# Design review of a minibinder against a Penicillium DUF892 family protein

Target sequence: MSPSDLIELETWVEIYKEECLSFKASLETQAGILRNTSEGVNRIKDVRKELISLSHQAERIKEAAFEMVDETPDSVYVRNATPEWLSSRFGDPQLEQVCISMEYSLDRLAFELRADPSMDLMVAGHLEQMTDNIEMDFL

Starting binder, 90 residues: RRRRRRRRKMSEEDRAYIKDLLQRFVNGDPDAMDEAFEYLKENGFDFDDFYSVFRELVDKYEENDLPPDTLKNLSAFFDKFDEYWRLRRQ

Predicted starting complex, target first:
Amino acid sequence: MSPSDLIELETWVEIYKEECLSFKASLETQAGILRNTSEGVNRIKDVRKELISLSHQAERIKEAAFEMVDETPDSVYVRNATPEWLSSRFGDPQLEQVCISMEYSLDRLAFELRADPSMDLMVAGHLEQMTDNIEMDFL
Amino acid sequence: RRRRRRRRKMSEEDRAYIKDLLQRFVNGDPDAMDEAFEYLKENGFDFDDFYSVFRELVDKYEENDLPPDTLKNLSAFFDKFDEYWRLRRQ
């Protein structure tokens, strides 16, 4: 792999990490809204819609991770020629599973809030756990 | 370890069939979910393929009011989906 390819990969990884941090911040915001009982009845509807939007964002993050691996035709060589943390995260089936799990969980949590608005604090707790998982998987 | 991640793609007919099964389940047909899972197994479709069809329905459900029975069936869907997919993944 050429030095130019390595620089491009590192640049892409930075953009990808920024997207993940933005996603994490949005999760934290929604959890905070759910924990603020003075926000009124419309907060649940707005949070539900944002969770669906975040589910689509998780799908985009997953697709971006695998798009980069697909554009690297000799992935074994890329793993051996790049820092271990880069190769351990991109194309890794475990990372894919985490992203798919987040997509599913966000859609389910949005639905649970619709079915039972009193689930707000439990949903907030799940969103907070998801942010912890994001930090762990990108360290 | 997998490098090339090329999902087997569902045809329009596959998606329509799965969507019909999901709609039947949501409308109270308890066998439809097992039929959908067997279809995925027979054709080698993975979780992401199946879930992409379900998300079209989730988006639609957010735009519309739902009867109470539909909400109950969707809750059951998520429970059954968790059980099936967890067991399949180990």

The site lay on the target's helices. An aromatic patch around Y104 and F111 was flanked by R108 and R114, and beside it ran a polar stretch formed by S55, H56, E59, E103 and D107. The binder met this surface mainly through helices 3 and 4. All structures and changes in binding described here were computed, and none was checked by experiment.

Each mutant was built on the reference, the best design up to that point, and compared with it. Residues belong to the binder unless they are marked as the target's.

1. D48S changed a helix 3 aspartate that formed a salt bridge with target K62 but also sat near the like charge of target E103. The predicted effect was positive, and the mutant became the reference. Serine hydrogen-bonded to target K62 and packed against target I100, while Y61 gained contact with target F111. A neutral hydroxyl probably kept the lysine as a partner without repelling the glutamate.

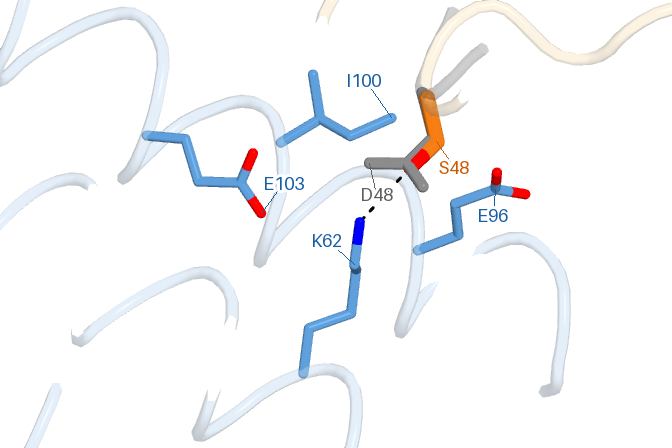
D48S is shown with the old side chain in gray, the new one in orange and target K62, E96, I100 and E103 in blue. Only one of the repeated predictions is pictured each time, with dashes for its possible hydrogen bonds; the text counts only contacts that most of the models share.

2. F47L, Y61F, L66M and F78Q came together. In helix 3, F47 grazed target I100 and Y61 contacted target F111 and R114, the latter also touched by loop residue L66. F78, in helix 4, lay against target Y104, D107, R108 and F111. The set was predicted to diminish binding sharply, and no reliable complex emerged. Replacing the central phenyl ring with a polar amide was a plausible cause, though it was not tested alone.

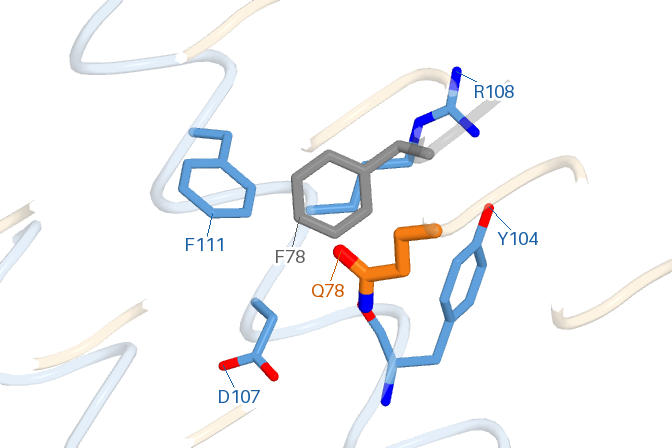
F78Q is shown with target Y104, D107, R108 and F111.

3. V58A shortened a helix 3 side chain that rested on target F111. The edit was predicted to be harmless, with no real gain, and the reference stayed. Alanine made no lasting contact, Y61 left target F111 and D59 lost its hydrogen bond to target H56. S75 now touched target F111, which may have compensated.

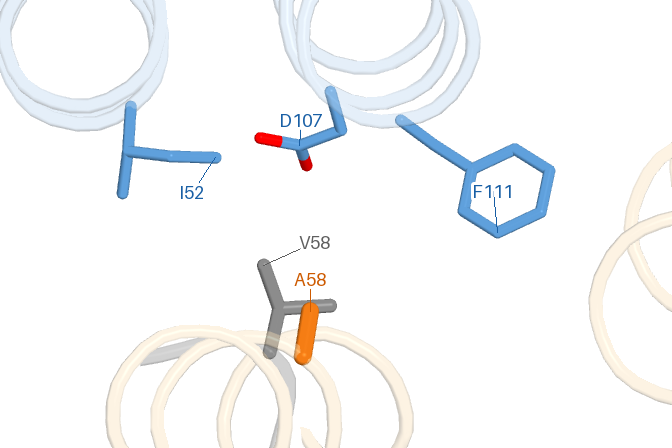
V58A is shown with target I52, D107 and F111.

4. R2E, E62Y and L71G altered the N-terminal tail, helix 3 and helix 4. R2 brushed target D70 and E71, E62 paired with target R48 and packed on target I52, and L71 lightly touched target F111 and R114. The combination was expected to hurt and gave no dependable pose. Glycine could have loosened helix 4, or the new glutamate could have been repelled by its acidic neighbors, but the causes could not be separated.

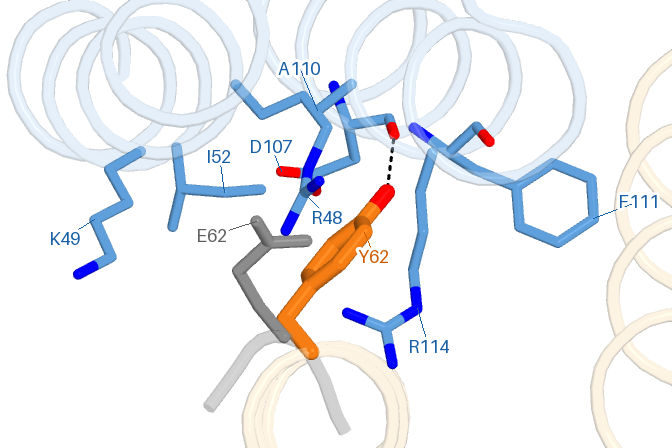
E62Y is shown with target R48, I52, F111, R114 and nearby residues.

5. The next mutant carried D46Y, R55Y, L66W and W85L. Loop residue D46 sat near the like charge of target E96, L66 touched target R114, and W85 in helix 4 covered target Q97 and I100. R55, in helix 3, hydrogen-bonded to target S55 and H56 and formed salt bridges with target E59, E103 and D107. The predicted effect was strongly negative, with no credible placement of the binder. Losing the positive charge in that acidic cluster was a likely contributor.

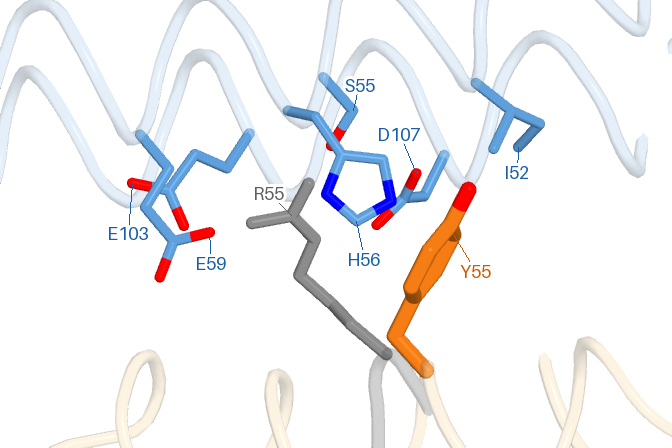
R55Y, with the mutant laid onto the earlier design's pose, is shown with target S55, H56, E59, E103 and D107.

6. E12D, G44N, E62M and R89N were combined. E12 in helix 1 and G44 in a loop had no stable target contacts, E62 lay against target R48 and I52, and R89 in helix 4 rested on target Q97. These edits were predicted to boost binding, and all were carried forward. M62 packed against target A110, F111 and R114, with a backbone hydrogen bond to the last, while N89 only grazed target Q97. V58 and Y61 left target F111 as S75 joined it, and F47 replaced S48 on target I100. Methionine's flexible, nonpolar chain seemed to suit its patch, although the credit belonged to the whole set.

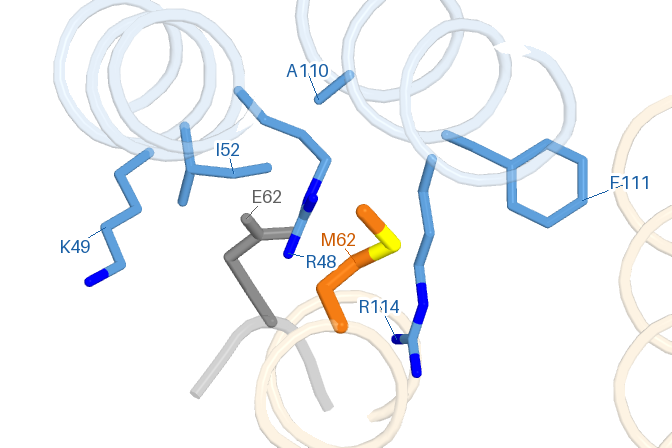
E62M is shown with target R48, I52, A110, F111 and R114.

7. D59E and N64Q each added a methylene group. D59 in helix 3 hydrogen-bonded to target H56, and the backbone of loop residue N64 bonded to target R114. The pair was expected to enhance affinity and entered the reference. Both bonds survived, and E59 also packed against target I52, so the extra reach may have added nonpolar contact while keeping the polar one.

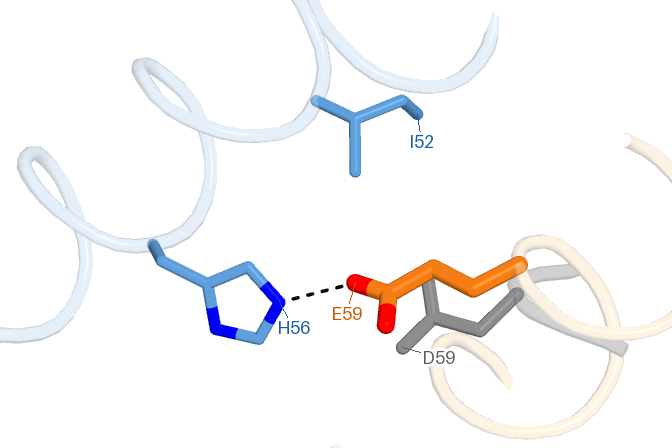
D59E is shown with target I52 and H56.

8. R55Y was tried alone, replacing the arginine that contacted target S55, H56 and D107 and formed salt bridges with target E59 and E103. It was predicted to be very harmful, and the binder no longer had a convincing pose. This isolated the importance of position 55. Tyrosine can hydrogen-bond, but its neutral, rigid ring presumably could neither balance the acids nor fit among them as arginine did.

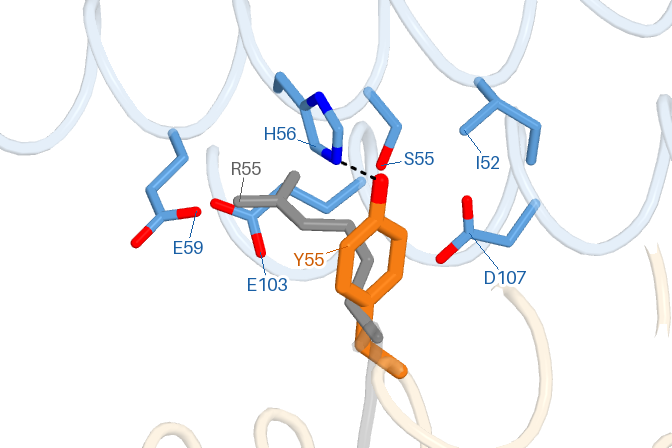
R55Y is shown with target S55, H56, E59, E103 and D107.

9. D46S removed the charge near target E96, and F78T replaced the ring lying against target Y104, D107, R108 and F111. Together they were expected to reduce affinity greatly, and no trustworthy complex was found. Threonine is small and a poor helix former, so the lost packing probably outweighed any relief of repulsion. Neither edit was isolated.

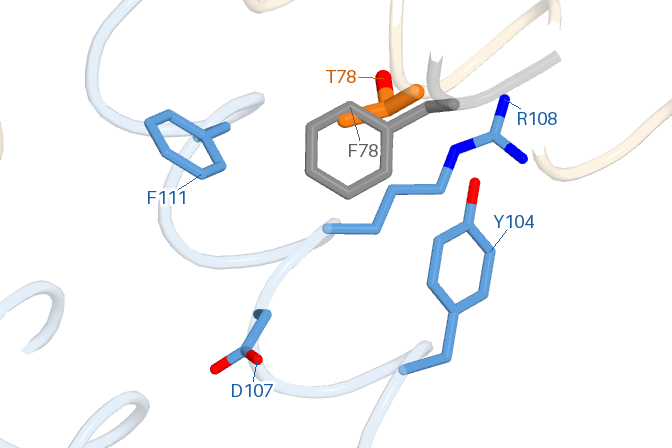
F78T is shown with target Y104, D107, R108 and F111.

10. R4A, R55M and Y61L changed a tail arginine paired with target D70, the arginine in the acidic cluster, and a tyrosine that skimmed target R114. The mutant was expected to hurt binding badly. A4 lost contact, L61 still skimmed target R114, and M55 kept only packing against target D107. F47 and Y51 also left target I100, and S48 lost its bond to target K62. Methionine offered length without charge or hydrogen-bond donors, which probably explained much of the loss.

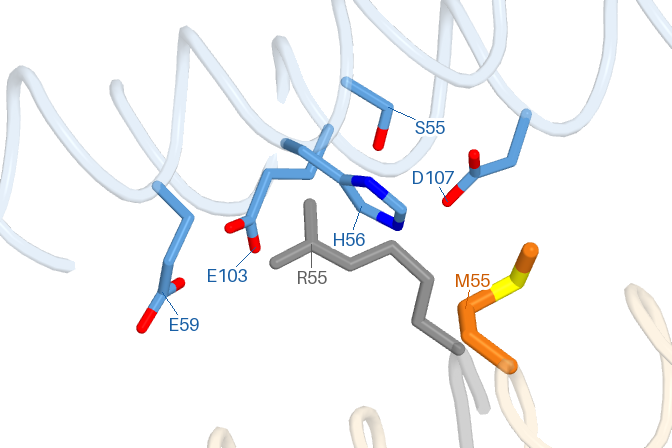
R55M is shown with target S55, H56, E59, E103 and D107.

11. L71F and F81L exchanged side-chain types within helix 4, where L71 touched target F111 and F81 touched target Y104. The predicted effect was negative. F71 spread across target F111, R114 and A115, and L81 still reached target Y104, but Y51 left target I100 and W85 lost its hydrogen bond to target S101. Added bulk at one end of the helix and less at the other may have disturbed its seating.

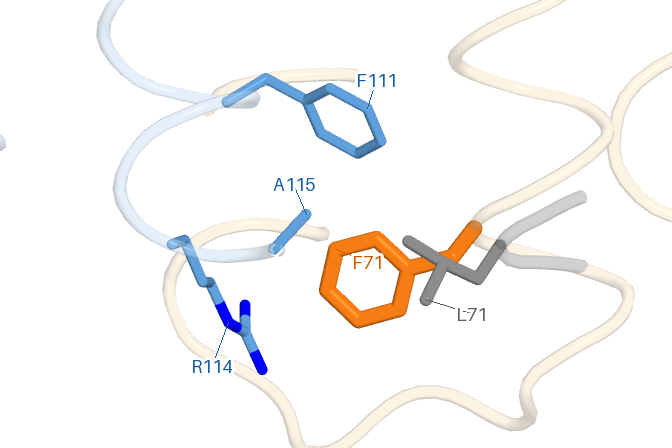
L71F is shown with target F111, R114 and A115.

12. R1K and L66M changed the first residue, which paired with target D74, and a loop leucine that by now only grazed target R114. The pair was predicted to be helpful and was retained. K1 had no steady partner in this model, while M66 packed against target R114. The longer, unbranched methionine may have reached that side chain more easily, though its share of the gain was unresolved.

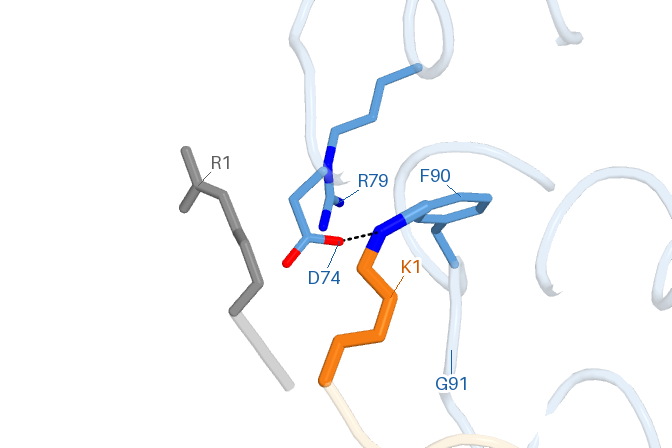
R1K, with the old binder laid onto the new pose, is shown with target D74, R79, F90 and G91.

13. R7H, L57V and R86K followed. R7 in the tail formed a salt bridge with target E96, whereas L57 in helix 3 and R86 in helix 4 had no regular target contact. The edits were predicted to boost binding, making this mutant the reference. None of the new residues engaged the target consistently, so the contacts did not explain the gain.

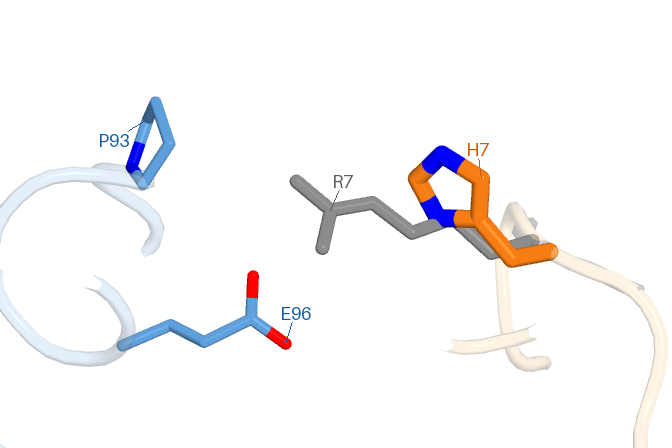
R7H is shown with target P93 and E96.

14. K1N, Y51V, R55Y and F78V were introduced together. In the reference, K1 paired with target E71, while Y51 in helix 3 packed against target I100, E103 and Y104 and hydrogen-bonded to target D107 and the backbone of target Y104. R55 occupied the acidic cluster and F78 the aromatic patch. The predicted effect was severely negative, leaving no reliable pose. R55Y had done as much alone, so little could be learned about the other edits.

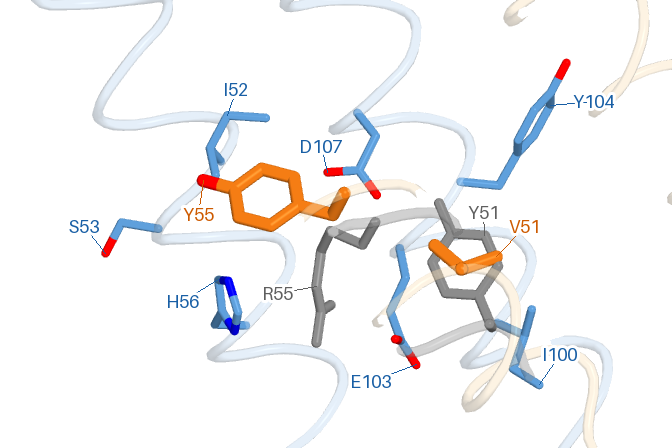
R55Y and Y51V, with the mutant laid onto the earlier design's pose, are shown with target H56, I100, E103, Y104 and D107.

15. R3I and Y51P replaced a tail residue that brushed target F66 and D70 and the tyrosine bonded to target Y104 and D107. They were predicted to diminish binding greatly. I3 made no stable contact. P51 still packed against target I100, E103 and Y104 but lacked tyrosine's hydrogen bonds, and F78 and W85 lost contacts with target D107 and S101, respectively. Losing the hydroxyl-bearing ring probably mattered, and proline may also have distorted helix 3.

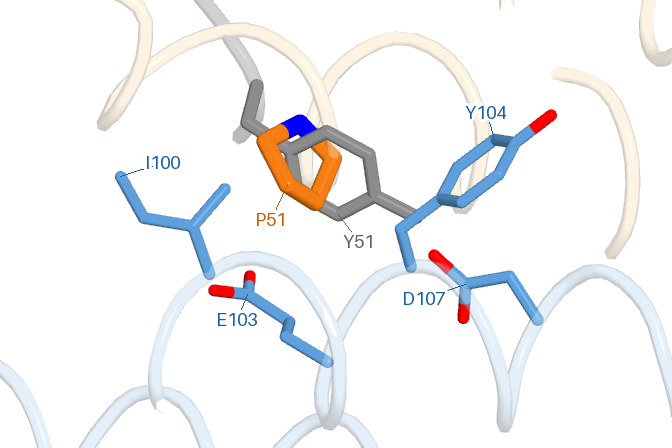
Y51P is shown with target I100, E103, Y104 and D107.

16. E59N, M62E, L74F and R88L were combined. E59 touched target I52 and H56, and M62 covered target A110, F111 and R114. In helix 4, L74 touched target F111 and R88 had no steady partner. The set was predicted to be highly harmful. N59 kept only its bond to target H56, and E62 traded methionine's packing for target R48 and I52. F74 stayed on target F111, L88 remained unengaged, and R55 lost its bond to target H56 while gaining a salt bridge with target D107. The result fitted trials 6 and 7, suggesting that packing at 59 and 62 was worth more than the restored salt bridge to target R48.

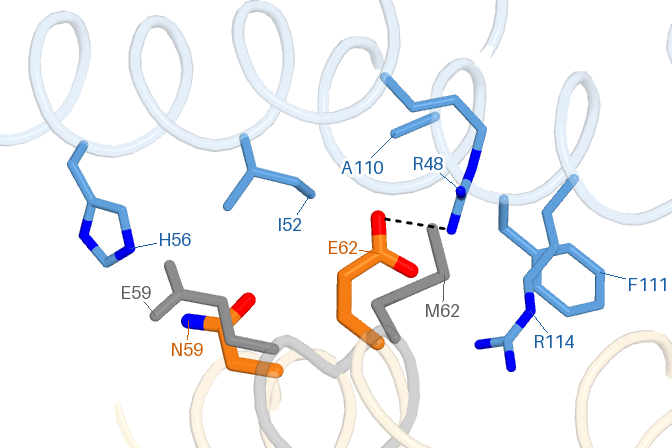
M62E and E59N are shown with target R48, I52, H56, A110, F111 and R114.

17. R3S, D82Y and W85L changed the tail and helix 4. R3 lightly touched target F66 and D70, D82 rested on target Y104, and W85 covered target Q97 and I100 and bonded to target S101. The predicted effect was neutral, so the reference was unchanged. S3 had no lasting contact, Y82 and L85 both packed against target Y104, and the L85 backbone bonded to target Q97. Tryptophan appeared replaceable here, perhaps because the new tyrosine compensated.

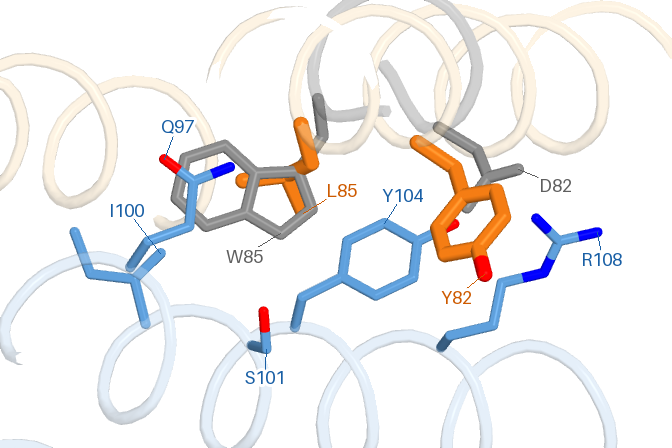
W85L and D82Y are shown with target Q97, I100, S101, Y104 and R108.

18. R3A, R55K, E59Y and W85F altered the tail near target F66 and D70, the arginine in the acidic cluster, the glutamate on target I52 and H56, and the tryptophan over target Q97, I100 and S101. The mutant was expected to reduce affinity. K55 kept the salt bridges to target E59 and E103 but none of arginine's other contacts. Y59 reached target D107 but no longer hydrogen-bonded to target H56, and M62 lost its packing on target R114. A3 made no steady contact, and F85 stayed on its patch. Charge alone seemed insufficient at 55, although the other edits may have contributed.

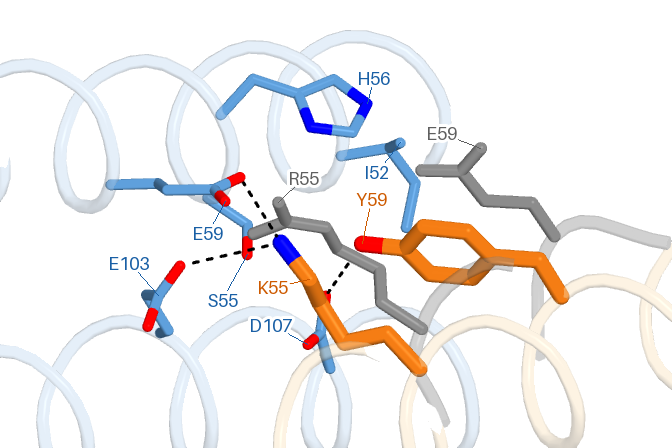
R55K and E59Y are shown with target I52, S55, H56, E59, E103 and D107.

The best design was the mutant from trial 13. It carried R1K, R7H, E12D, G44N, D48S, L57V, D59E, E62M, N64Q, L66M, R86K and R89N, had a confidently modelled interface and was predicted to bind far better than the start.

Final binder: KRRRRRHRKMSDEDRAYIKDLLQRFVNGDPDAMDEAFEYLKENNFDFSDFYSVFREVVEKYMEQDMPPDTLKNLSAFFDKFDEYWKLRNQ

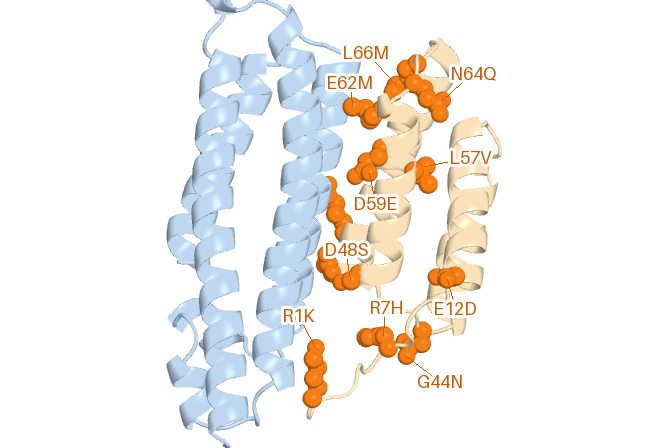
The final complex is shown with the target in pale blue, the binder in pale orange and side chains that differ from the start as orange spheres.

The predictions favored a binder built around R55, Y51 and F78. Arginine at 55 supplied both charge for target E59 and E103 and hydrogen bonds to target S55 and H56. Tyrosine at 51 combined packing on target I100 and Y104 with a bond to target D107, and phenylalanine at 78 spanned target Y104, R108 and F111. Every mutant that replaced one of these was predicted to bind less well, though only R55Y was tested alone.

Around that core, the predictions favored small, neutral serine at 48 and, with less direct evidence, glutamate at 59 to reach target I52 and H56 and methionines at 62 and 66 against target F111 and R114. Position 58 tolerated alanine, 82 and 85 tolerated a joint change, and the tail's salt bridges appeared dispensable at 1 and 7. The predictions argued against an acid at 48 or 62, a neutral residue at 55, a small or polar residue at 78, and proline or glycine within the binding helices.